Reading a nanobody interface on a Helitron helicase-like domain

An arginine on a loop stands out at this site, a long, positively charged side chain among helices rich in aromatic and aliphatic residues. It belongs to our target, a Helitron helicase-like domain-containing protein from Araneus ventricosus.

Here is the target sequence, which may be a single domain of that protein: MQGFLEGDQHWYDTLNETIQTRAPFQLRLLFATICGFGKVNNIPELWFRYKDALSEDFVRQYSEDSGPQYALAEIEEFLKYYNSNS

Our binder is a nanobody of 120 residues, and it starts like this: QVQLQESGGGLVQAGGSLRLSCAASGSTSSILYVGWYRQAPGKEREQVAGIARFGRTEYADSVKGRFTISRDNDTVYLQMNSLKPEDTAVYYCAALTLDPGSPSLFAEYWGQGTQVTVSS

Predicted complex (target, then binder):
């Protein structure tokens, strides 16, 4: 899919392609990289779409209620790292 | 461009140890994550361990407590202790890199693999 006219479709395609083969930690790293360096039009929608995959390990370790919060915290930590090392 | 070269594989008796090395060259400052993977005959390739640029590590449940991943400059190591016949496989390292020129922002580079054989 090569349409510039579809906004964030490229990022959905990228995440869909890798979601089945990468552990949740790697997915969070990739998600943070896309958010920090990509031109994402609607970050909340991208997060909402992939929340379950991004949180799978934390949900198993903690709970469905808190797991996504741990996932977001790790993603934000990566983003802080990118900003402080630029 | 990143090039990866694995070394350290070989034949070892069950209970023994091996240390694998993954030497990276080229644009190594772009590396975000290095993972070790293995593939046994007739099986799907599986992640064994990984290390992020920031130092965070992760391990597959089957190797926790026995394997340790570490990094020294551009070389990533996998120390494998208490080896079992089930650990027999070709081991690959792979680097996940930041590539601003790629539409996905990522590129992945793989080594050629190193054979690990654990005899009973």
């Amino acid at each position: 899919m090569q349409g510039f006219l579809e906004g964030d479709q490229h990022w959905y395609d990228t995440l869909n392609e890798t979601i089945q083969t990468r552990a949740p930690f790697q997915l969070r790293l990739l998600f943070a990289t896309i958010c920090g360096f990509g031109k994402v039009n609607n970050i909340p929608e991208l997060w909402f779409r992939y929340k379950d995959a991004l949180s799978e390990d934390f949900v198993r370790q903690y709970s469905e209620d808190s797991g996504p919060q741990y996932a977001l915290a790790e993603i934000e930590e990566f983003l802080k790292y990118y900003n402080s090392n630029s | 461009q990143v090039q990866l070269q694995e070394s350290g594989g070989g034949l070892v008796q069950a209970g023994g140890s091996l240390r694998l090395s993954c030497a990276a060259s080229g644009s190594t400052s772009s590396i975000l994550y290095v993972g070790w993977y293995r593939q046994a005959p007739g099986k799907e390739r599986e992640q064994v361990a990984g290390i992020a640029r920031f130092g965070r590590t992760e391990y597959a449940d089957s190797v926790k407590g026995r394997f340790t991943i570490s990094r020294d400059n551009d070389t990533v190591y996998l120390q494998m202790n208490s080896l079992k016949p089930e650990d027999t496989a070709v081991y690959y390292c792979a680097a996940l890199t930041l590539d601003p020129g790629s539409p996905s922002l990522f590129a992945e580079y793989w080594g050629q693999g190193t054979q690990v054989t654990v005899s009973s």

Every structure and effect on binding here comes from prediction, with nothing measured. Numbering runs sequentially along each chain and follows no antibody scheme. We compare each mutant with the current lead, initially the starting nanobody.

We begin with Leu96Pro, in CDR3, which is a far poorer predicted binder. The leucine rests against the target's Leu30, and with proline the nanobody can no longer be placed reliably. Proline shortens the side chain and constrains the backbone, so it may disturb both the contact and the loop.

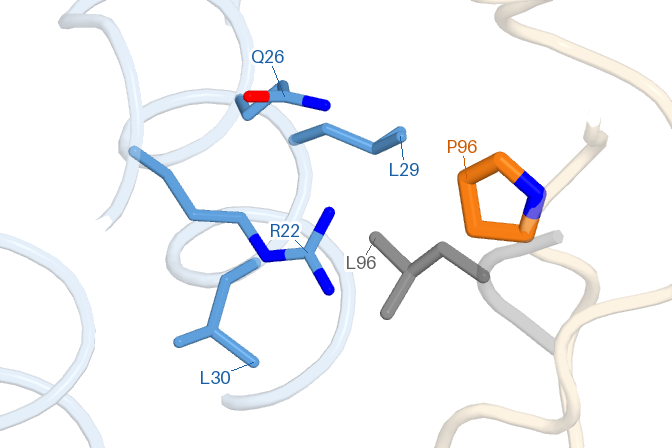
Leu96Pro, with the old side chain in gray, the new one in orange and target residues Arg22, Gln26, Leu29 and Leu30 in blue. Here and below, any dashes link polar atoms that lie close in one sampled model; the text counts only contacts that most of the models share.

Further along CDR3, Ser104Phe underperforms in silico. The serine only grazes the target's His10, Trp11 and Thr14, and the mutant has no dependable bound arrangement. Perhaps there is too little room here for a ring.

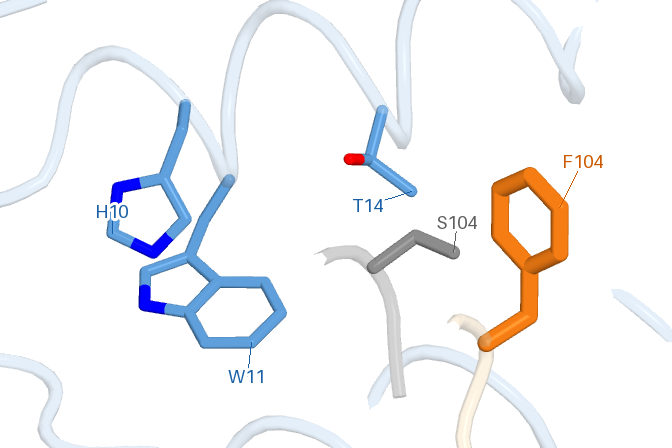
Ser104Phe beside target residues His10, Trp11 and Thr14.

Now take Phe54Asn in CDR2 together with Glu108Asp in CDR3, a mutant that comes out ahead in the prediction. Asparagine lies against the target's Phe78 and Tyr81, as phenylalanine did, and aspartate preserves the salt bridge to that loop arginine, the target's Arg22. Smaller side chains may fit the same partners more comfortably, but we cannot credit either edit alone. Both enter the current lead.

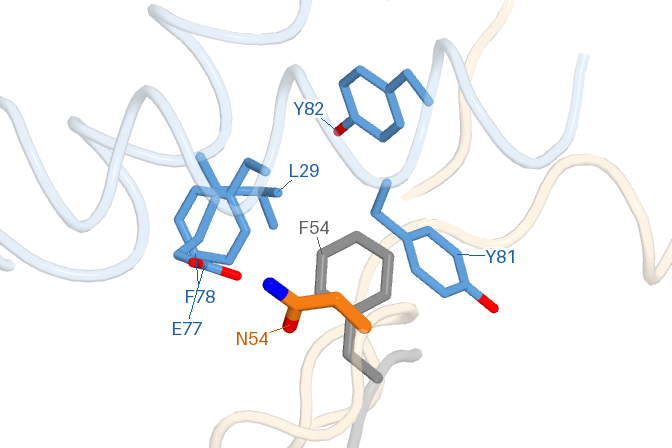
Phe54Asn among target residues Leu29, Glu77, Phe78, Tyr81 and Tyr82.

Phe106Ile, in CDR3, is predicted to be damaging. Isoleucine still meets the target's Leu30, but the nanobody's Leu96 loses its own contact with that residue. The flat ring may organize this hydrophobic cluster in a way that a branched chain cannot.

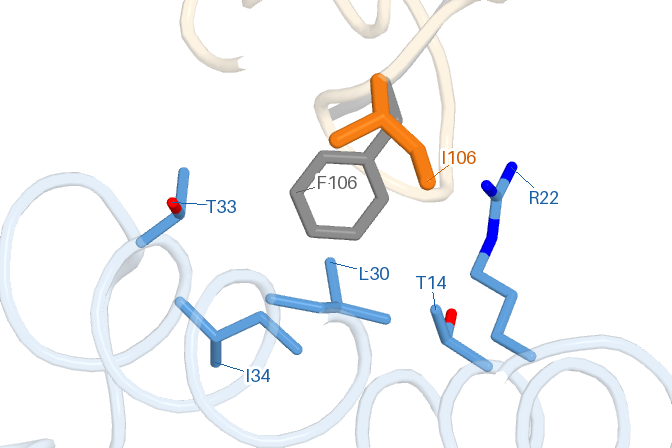
Phe106Ile with target residues Thr14, Arg22, Leu30, Thr33 and Ile34.

With Asp108Gly, the nanobody falls far behind in the prediction. The carboxylate that paired with the target's Arg22 is gone, and no convincing complex emerges. Since both glutamate and aspartate make that bridge, the charge probably matters, although glycine could also loosen the backbone.

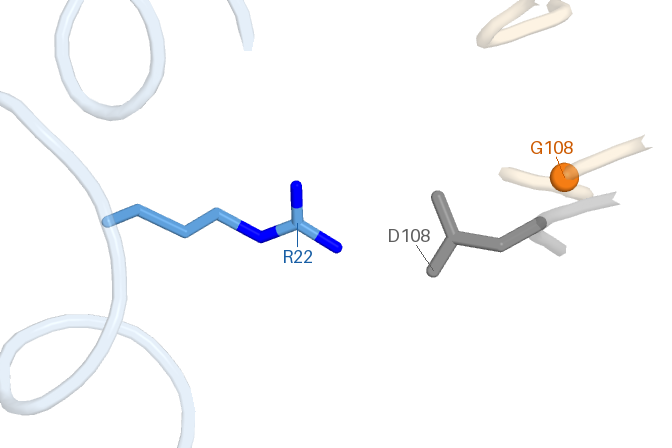
Asp108Gly next to the target's Arg22.

Back in CDR2, Asn54Leu gives a poorer predicted binder. Leucine keeps the contacts with the target's Phe78 and Tyr81. Elsewhere, the nanobody's Gln47 gains a hydrogen bond to target Gln26 and its Leu105 reaches target Thr33, but its Arg56 comes close to target Arg28. Repulsion between those arginines may offset the gains.

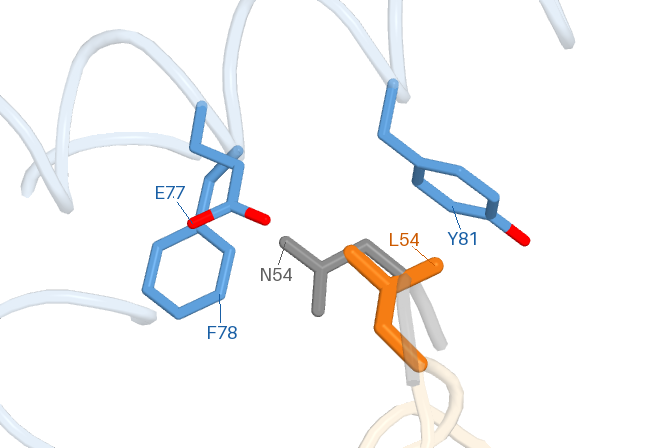
Asn54Leu alongside target residues Glu77, Phe78 and Tyr81.

In the same loop, Glu58Gly underperforms severely in silico. Glutamate leans on the target's Phe25, and without it the model cannot settle where the nanobody belongs. Even a charged side chain offers carbon atoms to an aromatic ring, and glycine probably sacrifices that surface along with some backbone rigidity.

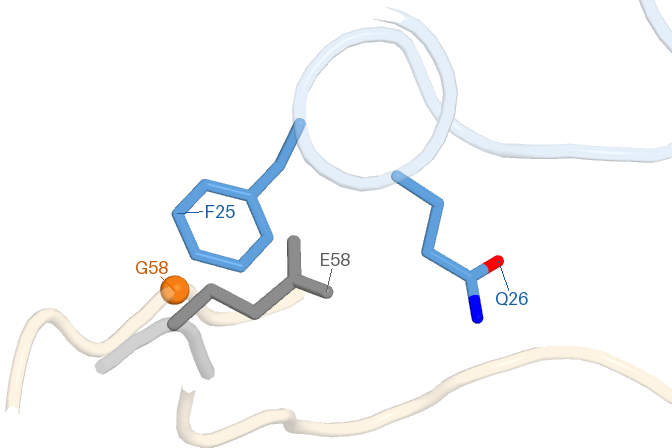
Glu58Gly with the target's Phe25 and Gln26.

Leu96Phe, in CDR3, is predicted to be highly damaging. Where leucine met the target's Leu30, we now have no trustworthy complex to inspect. With proline and phenylalanine both faring badly, the position seems to need leucine's size and shape as well as its hydrophobicity.

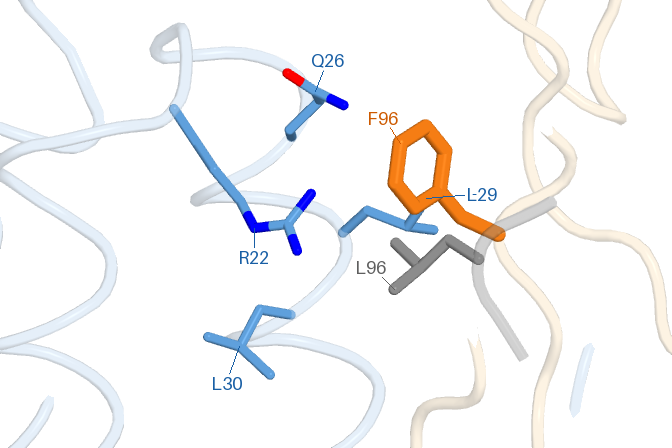
Leu96Phe among target residues Arg22, Gln26, Leu29 and Leu30.

Glu58Asp, in CDR2, outperforms the current lead in silico and is carried forward. Aspartate sits against the target's Phe25 just as glutamate did, so the contacts do not explain the gain. One possibility is that a shorter, less mobile acid is easier to hold in place, while still supplying the surface that glycine lacks.

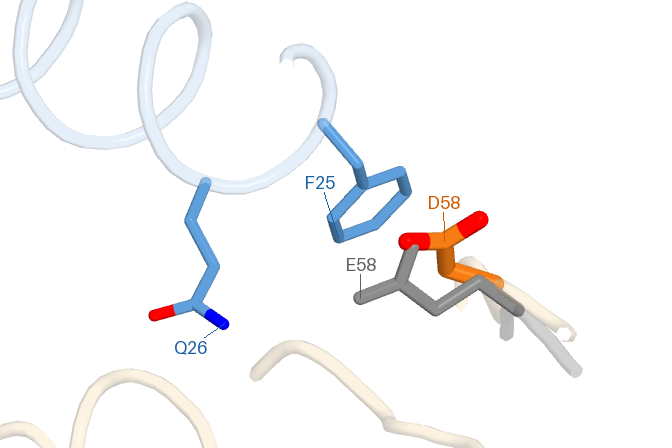
Glu58Asp beside the target's Phe25 and Gln26.

Over in CDR1, Leu32Gly makes a much poorer predicted binder. Leucine nestles against the target's Tyr82, whereas glycine merely brushes target Leu29. The nanobody's Leu98 picks up target Thr33, and its Arg56 again approaches the like charge of target Arg28. Lost hydrophobic cover for the tyrosine is the simplest reading, possibly compounded by that repulsion.

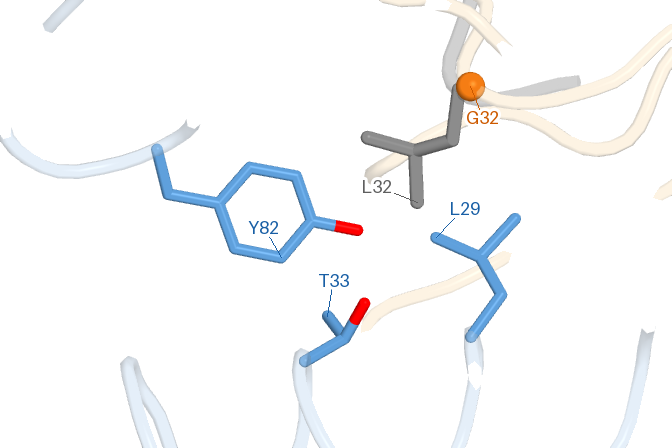
Leu32Gly with target residues Leu29, Thr33 and Tyr82.

A mutant combining Asn54Asp and Phe106Leu comes out behind in the prediction. Aspartate stays on the target's Phe78 and Tyr81. Leucine keeps target Leu30 but loses target Thr33, which the ring reaches in the current lead, while the nanobody's Ala52 gains target Phe78 and its Leu105 gains target Thr33. The cost could come from the missing ring or from an acid near the target's Glu77, and we cannot separate the two.

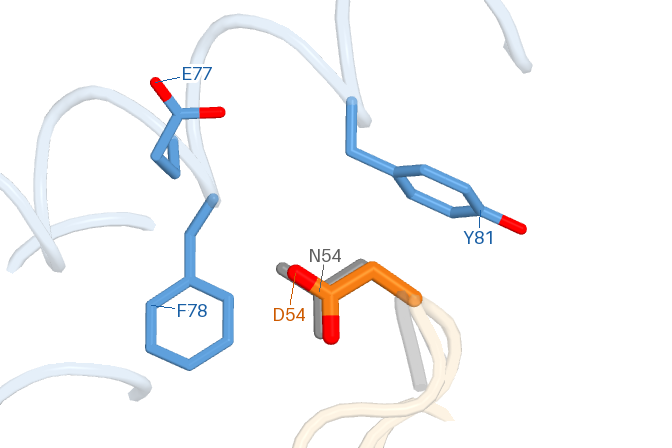
Asn54Asp near target residues Glu77, Phe78 and Tyr81.

On its own, Phe106Met underperforms by a wide margin in silico. Methionine also holds the target's Leu30 and gives up its Thr33. A flexible chain appears to be a poor substitute for a rigid ring, though this modest contact change hardly explains so large a drop.

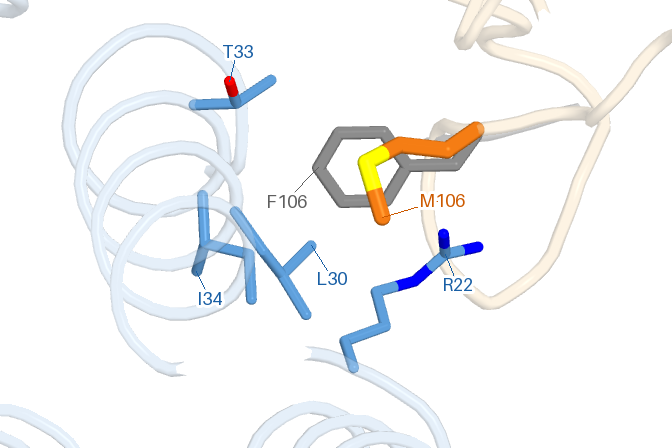
Phe106Met with target residues Arg22, Leu30, Thr33 and Ile34.

Arg53Gly, in CDR2, is predicted to be advantageous and joins the current lead. Arginine lies against the target's Tyr81 and also hydrogen-bonds to it through the backbone. Glycine keeps only the hydrogen bond, while the nanobody's Ala52 gains contact with target Phe78 and its Arg56 with target Glu77. Shedding the bulky side chain may let the loop settle closer to the helix.

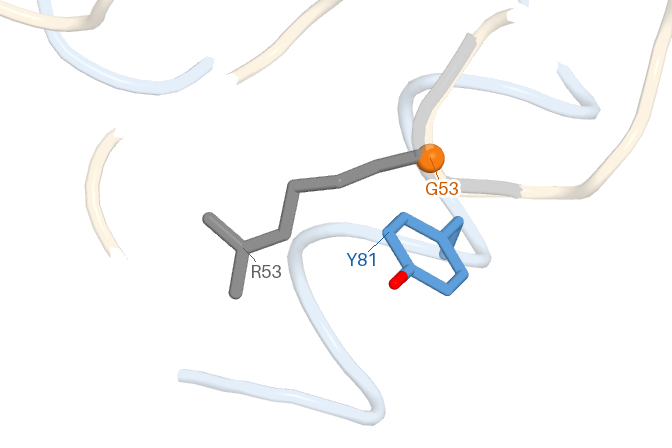
Arg53Gly next to the target's Tyr81.

In CDR3, Pro100Tyr comes out about level in the prediction. Proline has no lasting contact with the target, while tyrosine reaches its Phe37. The aromatic contact may be too peripheral to matter, or may just repay the loss of proline's rigidity. We keep the current lead.

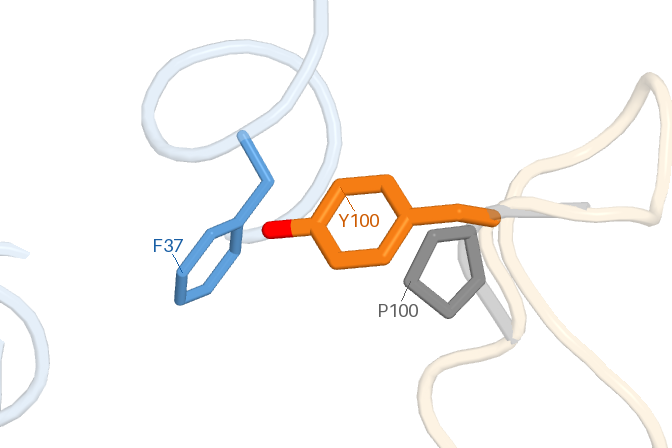
Pro100Tyr beside the target's Phe37.

Pairing Pro100Tyr with Gly101Ser is predicted to be tolerated, with no clear gain. Tyrosine again finds the target's Phe37, and neither glycine nor serine engages the target consistently. The serine seems to add nothing to the interface, and neither edit is kept.

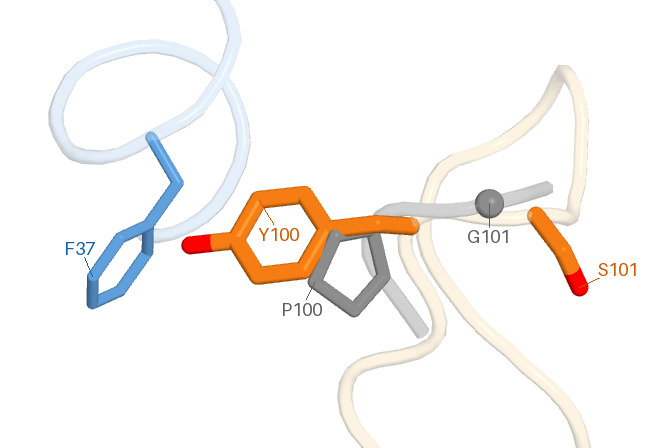
Pro100Tyr and Gly101Ser with the target's Phe37.

Thr57Arg in CDR2 plus Phe106Tyr in CDR3 performs much like the current lead in silico, and is not adopted. Threonine and arginine alike only skim the target's Phe25. The phenylalanine touches target Thr14 and Leu30 in the current lead, while tyrosine touches target Arg22 and Leu30. That fits a preference for an aromatic ring, although the two edits could mask each other.

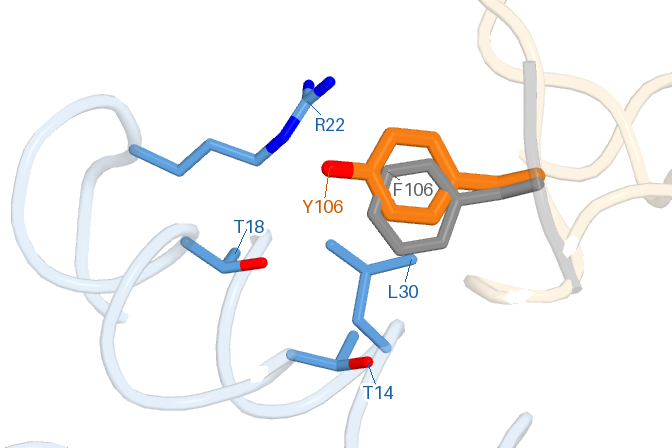
Phe106Tyr among target residues Thr14, Thr18, Arg22 and Leu30.

Thr97Val, in CDR3, leaves predicted binding essentially unchanged and is not retained. The two side chains are similar in shape, and neither makes a persistent contact with the target, which probably explains the indifference.

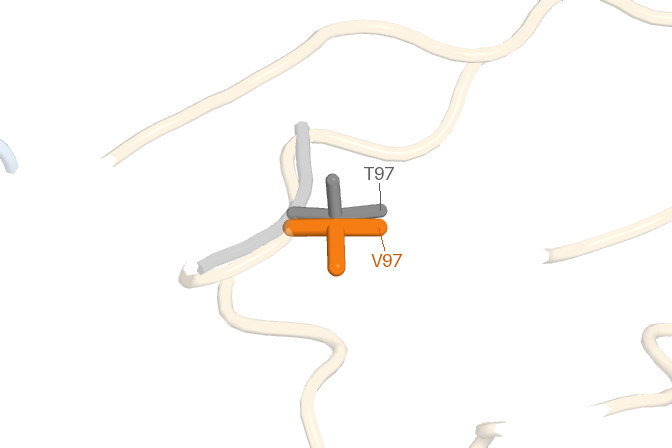
Thr97Val, with no target residue near enough to be drawn.

The best design overall therefore carries Arg53Gly, Phe54Asn, Glu58Asp and Glu108Asp. It is a far better predicted binder than the starting nanobody, and its interface is modelled with confidence.

Its sequence is: QVQLQESGGGLVQAGGSLRLSCAASGSTSSILYVGWYRQAPGKEREQVAGIAGNGRTDYADSVKGRFTISRDNDTVYLQMNSLKPEDTAVYYCAALTLDPGSPSLFADYWGQGTQVTVSS

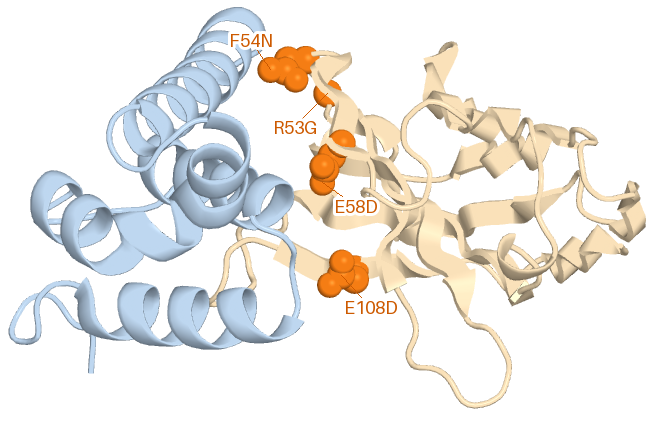
The whole final complex, with the target in pale blue, the binder in pale orange and side chains that differ from the start as orange spheres.

So what does this target want from a binder? In CDR3, the predictions favor an acid at position 108 to pair with the target's Arg22, together with leucine at 96 and an aromatic ring at 106 around the target's Leu30. In CDR1, they favor leucine at 32 against the target's Tyr82.

In CDR2, the predictions lean toward compact residues. That means glycine at 53, whose backbone bonds to target Tyr81, a neutral, polar asparagine at 54 against target Phe78 and Tyr81, and aspartate at 58 on target Phe25.

Other nanobody residues support the modelled interface, though no edit tests them. Tyr33 covers target Phe25, Gln26 and Leu29, and the framework's Tyr37 hydrogen-bonds to target Gln26. The nanobody's Arg56 bridges to target Glu74 and Glu77, while its Leu98 and Leu105 share target Phe37.

For the binder, the predictions argue against glycine at 32, 58 or 108, proline or phenylalanine at 96, leucine at 54, phenylalanine at 104 and loss of the ring at 106. Positions 57, 97, 100 and 101 accept the edits tried without evident benefit. On this surface, the predictions favor refining the fit of existing contacts over adding hydrophobic bulk.